The target is an MmcQ/YjbR family DNA-binding protein from Eubacteriales: MIRGSEDTAERYKQDIFKYAKQKYGAEPDYPWVKSPESAVLRHKDNAKWFALLMTVAKTSLGLNNSEIVNIINLKCDPVLIGSLIKEKGYFPAYHMNKEHWITVLLDGSVSIDELYNLIDLSYDLSK

The starting antibody Fv, with heavy (HC) and light (LC) chains each numbered sequentially: VH: QVQLQESGPGLVKPSQTLSLTCSFSGFSVPASVLSFGWIRQPSGKGLEWLAYIFSSVLKYYNPSLKSRLTISKDTSKNQVSLKITSVTAADTAVYFCARVYLLTLDYWGQGTLVTVSS VL: DIQMTQSTSSLSASVGDRVTITCRASQRIYGFLAWYQQKPGKAVKLLIYYADELESGVPSRFSGSGSGTDYTLTISSLQQEDFATYFCQQYNEGPVTFGQGTKLEIK

Predicted structure:
């Protein structure tokens, strides 16, 4: 599997923000002063989260190294979560409800087109 | 150079299963992160989307044919496949495979004609 | 489902002309609109994505515009090789759908 880089993660983040703005009118906001890079995408009408972009140590995902990686947390159907966590780039949700959220790496192991579809699902599920 | 090449049976009898294969090469990223679609065009008619397969387990099917379609990707063979069960004359078309990138179809094969006839 | 309508099925023009092909969606598609060129015996070619973004390697005489439900493809100075059928496609929501096509014939 191709190891993620900051260049890859930054490109993915910009693509995700452009997509969310174009389709949903959603702009990222940064609610944590002590984690200024952590971004939330919200529904415009009720402010509910449909995505959380942040960094995390790989050890927090159950892996055996301390490399810091970029992730996106998305709401997801529990049956689909069961299938996805068996695939590269997917993990049980970090700090979110693991029954209804999934963590996805932004290192290129999951295609941007797949991420767009998962974002749409999260948007629909979080309303 | 990026290449997509469809292959199929040419002629299929009604009620049989149509099997199509798309061989791909020349992409600068691993096959595991590539996404593909199948599109068909009946003679003298417009294009109809059939299915998408994304990098992992996500697959989407045209609802009008959903129960008859199966899409799969074999990354070790660099192939994407489509099966259509219980074919009729309405399934006669040129079948294209295409790469999905940024949700558009940026590379297409030349197409393969499949005729459903007794 | 979103229906895509290209009201003109066939269009004749001369080399050097400015040509505009229109596409209308049955509901808003928020600029998730692509244009494709189809020539007999050749692979279909992506020209424009996101309504107005030119695909790499496509000549600058091609451009796209539009918003809401109404979109256009423009060829600013028609060339002999531009004889083809042009399709629009929405990808705002599934099922993705195509216009019926506009055949451009060069006189």
């Amino acid at each position: 599997m191709i190891r993620g880089s900051e260049d890859t993660a930054e490109r993915y983040k910009q693509d995700i923000f452009k997509y969310a703005k174009q389709k949903y009118g959603a702009e990222p906001d940064y609610p944590w002063v002590k984690s200024p890079e952590s971004a939330v995408l919200r529904h415009k009408d009720n402010a509910k989260w449909f995505a959380l972009l942040m960094t995390v140590a790989k050890t927090s995902l159950g892996l055996n190294n301390s490399e810091i990686v970029n992730i996106i947390n998305l709401k997801c159907d529990p049956v689909l979560i069961g299938s996805l966590i068996k695939e590269k780039g997917y993990f049980p949700a970090y700090h979110m409800n693991k029954e209804h959220w999934i963590t996805v790496l932004l290192d290129g192991s999951v295609s941007i087109d797949e991420l767009y579809n998962l974002i749409d699902l999260s948007y629909d599920l979080s309303k | 150079q990026v290449q997509l090449q469809e292959s199929g049976p040419g002629l299929v009898k009604p009620s049989q299963t149509l099997s199509l294969t798309c061989s791909f090469s020349g992409f600068s990223v691993p096959a595991s992160v590539l996404s593909f679609g199948w599109i068909r065009q009946p003679s003298g008619k417009g294009l109809e989307w059939l299915a998408y397969i994304f990098s992992s387990v996500l697959k989407y099917y045209n609802p009008s044919l959903k129960s008859r379609l199966t899409i799969s990707k074999d990354t070790s063979k660099n192939q994407v496949s489509l099966k259509i069960t219980s074919v009729t004359a309405a399934d006669t078309a040129v079948y294209f495979c295409a790469r999905v990138y940024l949700l558009t179809l940026d590379y297409w094969g030349q197409g393969t004609l499949v005729t459903v006839s007794s | 489902d979103i229906q895509m309508t290209q009201s003109t099925s066939s269009l004749s023009a001369s080399v050097g002309d400015r040509v505009t092909i229109t596409c209308r969606a049955s509901q808003r598609i928020y600029g998730f609109l692509a244009w494709y060129q189809q020539k007999p015996g050749k692979a279909v070619k992506l020209l424009i994505y996101y309504a107005d973004e030119l695909e790499s390697g496509v000549p600058s005489r091609f451009s796209g515009s539009g918003s809401g439900t109404d979109y256009t493809l423009t060829i600013s100075s028609l060339q002999q090789e531009d004889f083809a059928t042009y399709f629009c496609q929405q990808y705002n929501e599934g099922p993705v759908t195509f216009g019926q096509g506009t055949k451009l014939e060069i006189k």

All structures and binding outcomes here are computed predictions rather than measurements.

Is arginine in place of LC Tyr30 likely to hurt the interaction?

Result: No, it is predicted to help greatly. The backbone hydrogen bond to target Gln22 stays, while arginine also rests against target Lys23 and hydrogen-bonds to its backbone, plausibly explaining the gain. This mutant becomes the template, the basis for further mutations.

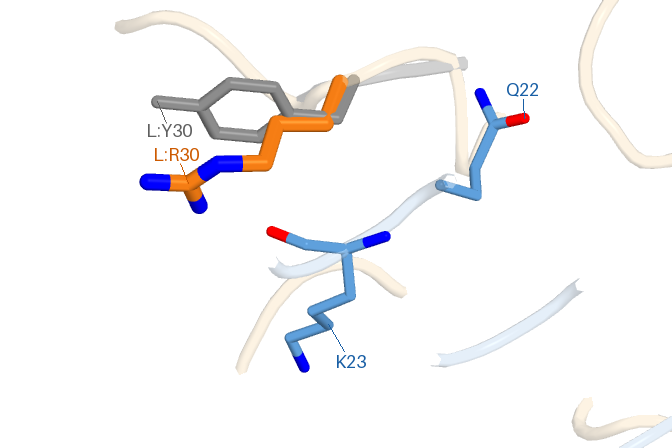
Arginine (orange) in place of LC Tyr30 (gray), with target Gln22 and Lys23 (blue). These views use one predicted model apiece and draw its polar contacts as dashes; a bond that most other predictions lack is treated as absent in the text.

Would arginine in place of HC Leu58 change predicted binding relative to the template?

Result: Yes, it becomes far weaker. Leucine lies against target Leu80, Glu114 and Leu118, whereas the mutant cannot be placed reliably. A charged group probably suits this largely hydrophobic patch poorly.

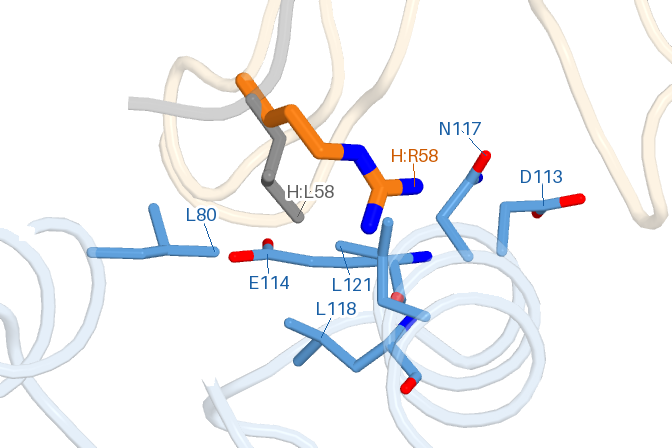
Arginine in place of HC Leu58, overlaid on the template's pose near target Leu80, Glu114 and Leu118.

Suppose valine stands in place of HC Leu102. Is this a poorer binder?

Result: No, it is predicted to be about as good. Packing against target Ile112 and Tyr116 disappears, but the backbone hydrogen bond to target Asp113 survives and may matter more. The template keeps leucine.

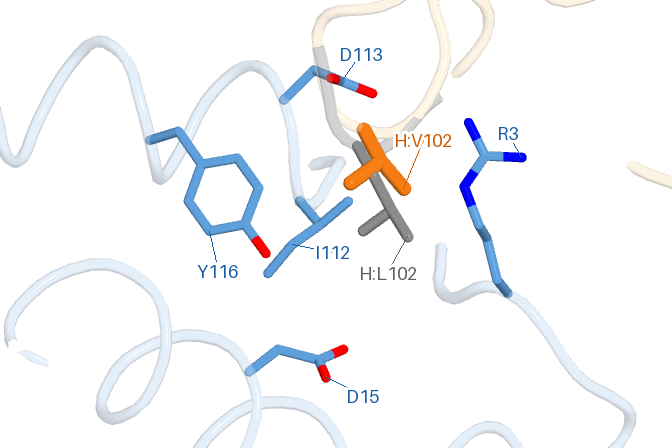
Valine in place of HC Leu102, with target Ile112, Asp113 and Tyr116.

Are leucine in place of LC Phe32 and tyrosine in place of LC Gly94 likely to hurt?

Result: No, together they are predicted to help. Leucine retains phenylalanine's contacts with target Gln22 and Lys23 but loses target Tyr19. Tyrosine hydrogen-bonds to target Asn117, where glycine has no lasting contact. Neither mutation can be credited alone, and both enter the template.

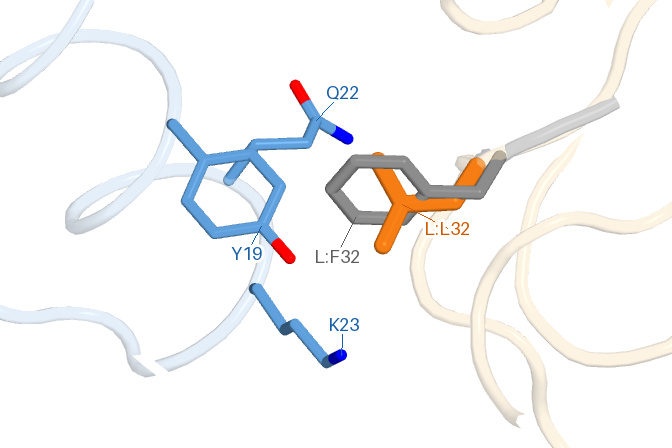
Leucine in place of LC Phe32, with target Tyr19, Gln22 and Lys23.

Would histidine in place of HC Val100 make the antibody bind any differently?

Result: Yes, more weakly, by prediction. Valine only grazes target Asp113, while histidine presses against it and forms a hydrogen bond. However, HC Tyr101, Leu102 and Leu103 lose their packing with target Ile112, Tyr116 and Asp113, respectively. The larger ring seems to disturb its own loop, and valine stays.

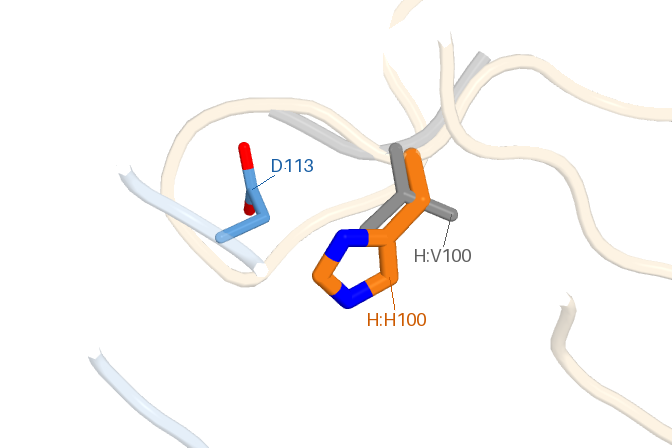
Histidine in place of HC Val100, with target Asp113.

Suppose we have lysine in place of HC Ser35 and leucine in place of LC Tyr94. Does predicted binding suffer?

Result: Yes, severely, and no dependable bound arrangement emerges. In the template, serine brushes target Ser111 and Asp113, and tyrosine hydrogen-bonds to target Asn117. Lysine may be too long for its space, and leucine's side chain cannot hydrogen-bond, but their effects cannot be separated.

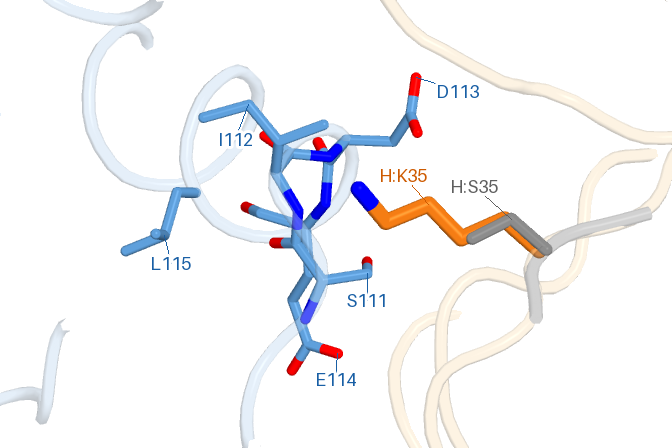
Lysine in place of HC Ser35, overlaid on the template's pose near target Ser111 and Asp113.

Is leucine in place of HC Phe54 likely to harm the interaction?

Result: Yes, the predicted loss is large. Phenylalanine lies across target Asp113, Glu114 and Asn117, while leucine holds no stable contact. The antibody shifts, separating HC Val57 from target Leu84 and breaking the hydrogen bond from LC Arg30 to target Lys23. The broad ring probably helps seat the binder.

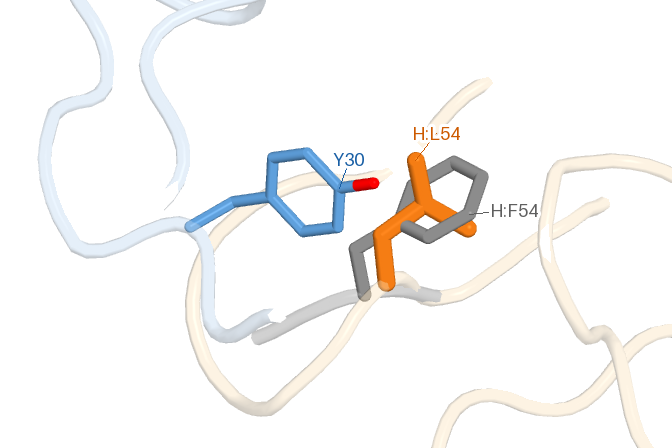
Leucine in place of HC Phe54, with the template overlaid on the new pose near target Tyr30.

Would phenylalanine in place of HC Leu58 alter predicted binding?

Result: No, essentially not. The ring keeps leucine's contacts with target Glu114 and Leu118 and adds target Leu80, Leu84 and Leu121. Meanwhile HC Phe54 loses its packing against target Glu114, perhaps cancelling the benefit. Leucine remains in the template.

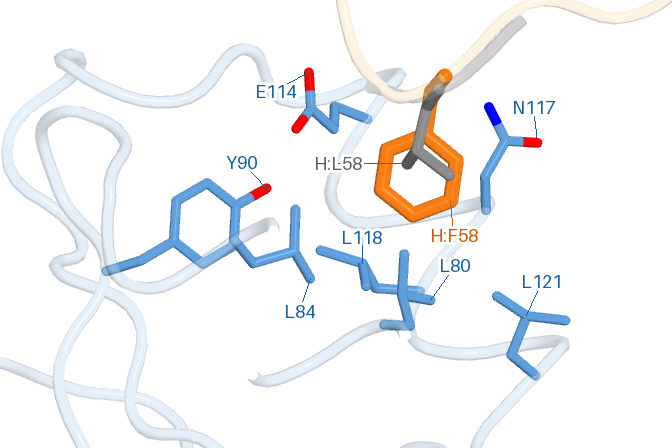
Phenylalanine in place of HC Leu58, with target Leu80, Leu84, Glu114, Leu118 and Leu121.

Suppose a mutant carries lysine in place of HC Phe54 and phenylalanine in place of LC Tyr50. Is it a poorer binder?

Result: Yes, it is predicted to be far poorer. The antibody moves: HC position 54 trades target Asp113, Glu114 and Asn117 for target Tyr30, and LC position 50 trades target Lys18 and Gln22 for target Glu10, Arg11 and Gln14. HC Val57 and Leu58 also lose contacts. The earlier leucine mutant makes losing HC Phe54 the likelier cause, though the LC mutation may contribute.

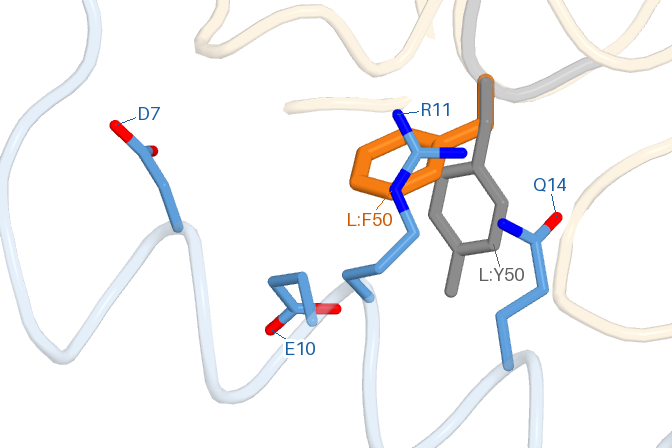
Phenylalanine in place of LC Tyr50, with the template overlaid on the new pose near target Glu10, Arg11 and Gln14.

Is tyrosine in place of LC Gly31 likely to hurt?

Result: Yes, predicted binding falls sharply. Glycine just skims target Gln22, and the mutant has no trustworthy placement to show what changes. The ring may crowd the target, or the loop may need glycine's backbone freedom.

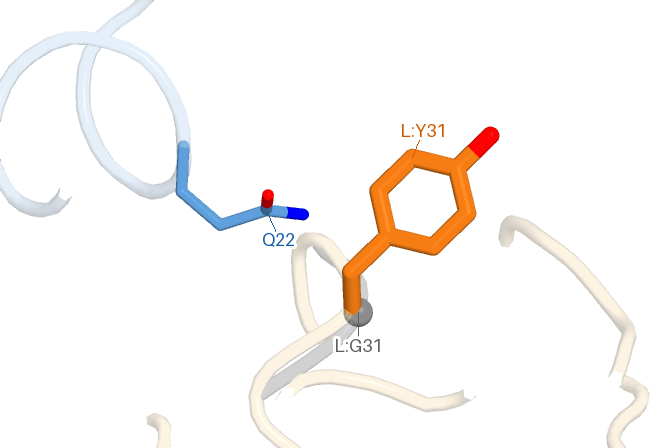
Tyrosine in place of LC Gly31, overlaid on the template's pose near target Gln22.

Would histidine in place of LC Tyr94 leave binding any different?

Result: No, it is modelled as much the same. The hydrogen bond to target Asn117 gives way to a glancing touch, suggesting that this bond is dispensable. The template retains tyrosine.

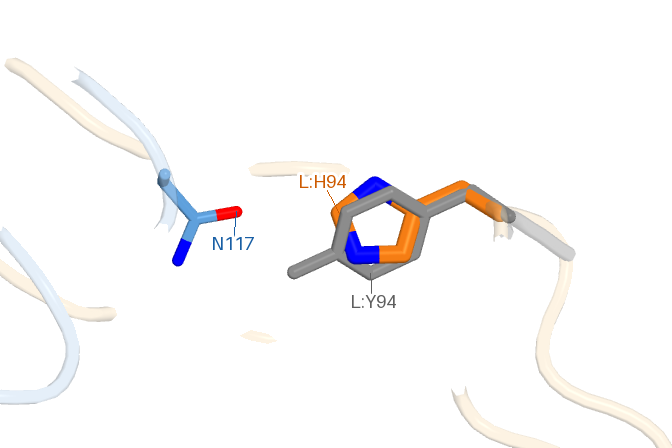
Histidine in place of LC Tyr94, with target Asn117.

Suppose tyrosine sits in place of HC Val33 and arginine in place of HC Tyr101. Does the binder become poorer?

Result: Yes, it is predicted to be poorer. The new tyrosine keeps valine's contact with target Ser109 and adds target Gly108. Arginine gives up the packing against target Ile112 and brings its positive charge near target Arg11. Repulsion is a plausible cause, although neither mutation is tested alone.

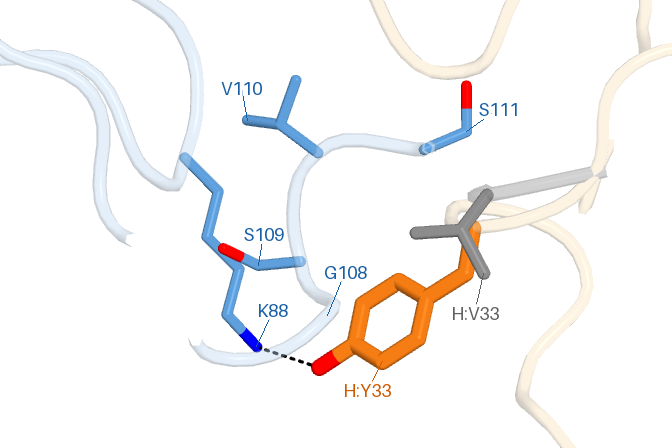
Tyrosine in place of HC Val33, with target Gly108 and Ser109.

Are glycine in place of HC Val33 and arginine in place of HC Leu103 likely to damage the interaction?

Result: Yes, the expected damage is large. Glycine loses valine's packing against target Ser109 and scarcely reaches target Ser111. Arginine preserves leucine's packing with target Tyr19 and Tyr116 and its backbone bond to target Asp113. It adds hydrogen bonds to target Tyr19 and Asn117 and a salt bridge to target Asp120, but approaches the positive target Lys23. That repulsion, the cost of burying a charge or the missing valine may outweigh the new bonds.

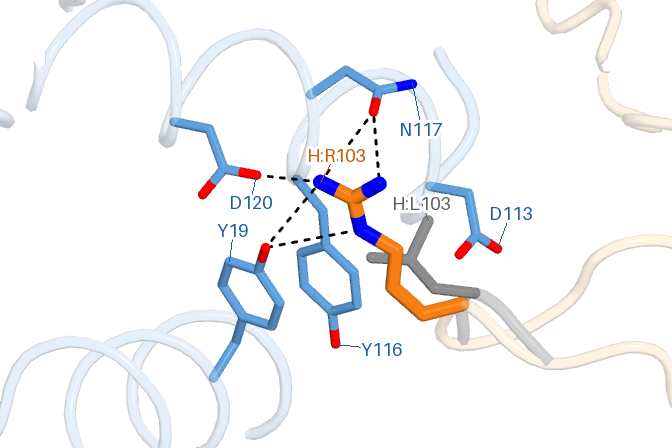
Arginine in place of HC Leu103, with target Tyr19, Asp113, Tyr116, Asn117 and Asp120.

Would phenylalanine in place of HC Tyr60 change how the antibody binds?

Result: No, predicted binding is essentially unchanged. Either ring leans on target Asn117, so the hydroxyl appears unnecessary. The template stays as it is.

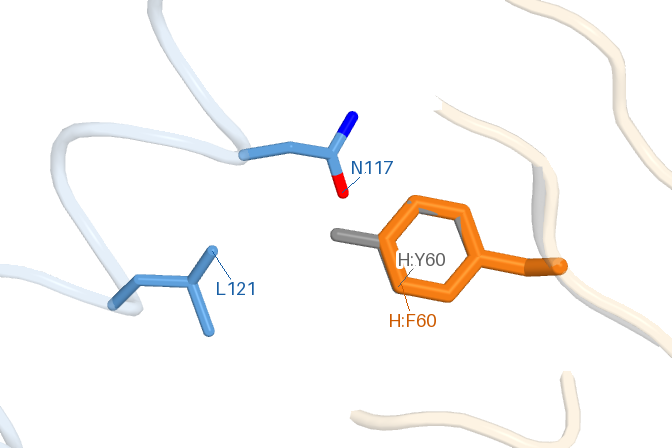
Phenylalanine in place of HC Tyr60, with target Asn117 and Leu121.

The best design overall, predicted to bind far better than the start, carries LC Arg30, Leu32 and Tyr94: VH: QVQLQESGPGLVKPSQTLSLTCSFSGFSVPASVLSFGWIRQPSGKGLEWLAYIFSSVLKYYNPSLKSRLTISKDTSKNQVSLKITSVTAADTAVYFCARVYLLTLDYWGQGTLVTVSS VL: DIQMTQSTSSLSASVGDRVTITCRASQRIRGLLAWYQQKPGKAVKLLIYYADELESGVPSRFSGSGSGTDYTLTISSLQQEDFATYFCQQYNEYPVTFGQGTKLEIK

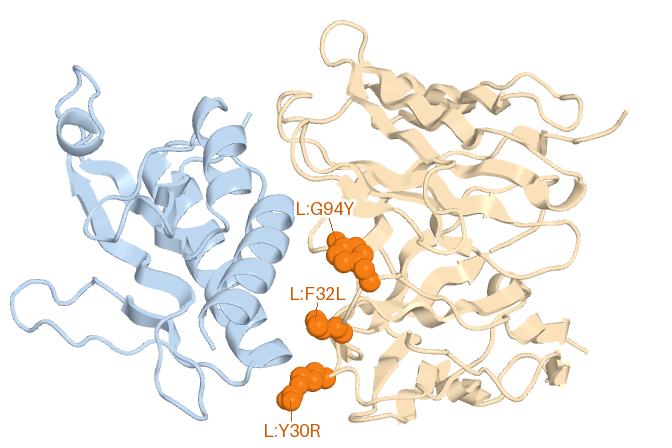
The final complex, with the target pale blue, the binder pale orange and side chains that differ from the start as orange spheres.

What, then, does this target want? Along the target helix from Ile112 to Leu118, the predictions favor aromatic and hydrophobic side chains: phenylalanine at HC 54, leucine or phenylalanine at HC 58, and tyrosine or phenylalanine at HC 60. They also favor an uncharged loop of HC Tyr101, Leu102 (or valine) and Leu103, whose backbone hydrogen-bonds to target Asp113. Near target Gln22 and Lys23, they favor arginine at LC 30. Leucine at LC 32 is favored together with tyrosine at LC 94, where histidine serves about as well.

The predictions argue against losing the HC Phe54 ring, adding bulk at LC Gly31 or HC Val100, and putting arginine at HC 58. Positive charges at HC 35, 101 and 103 are also suspect, though each appears only alongside another mutation. Extra contacts are not enough in themselves, especially when neighboring residues lose theirs.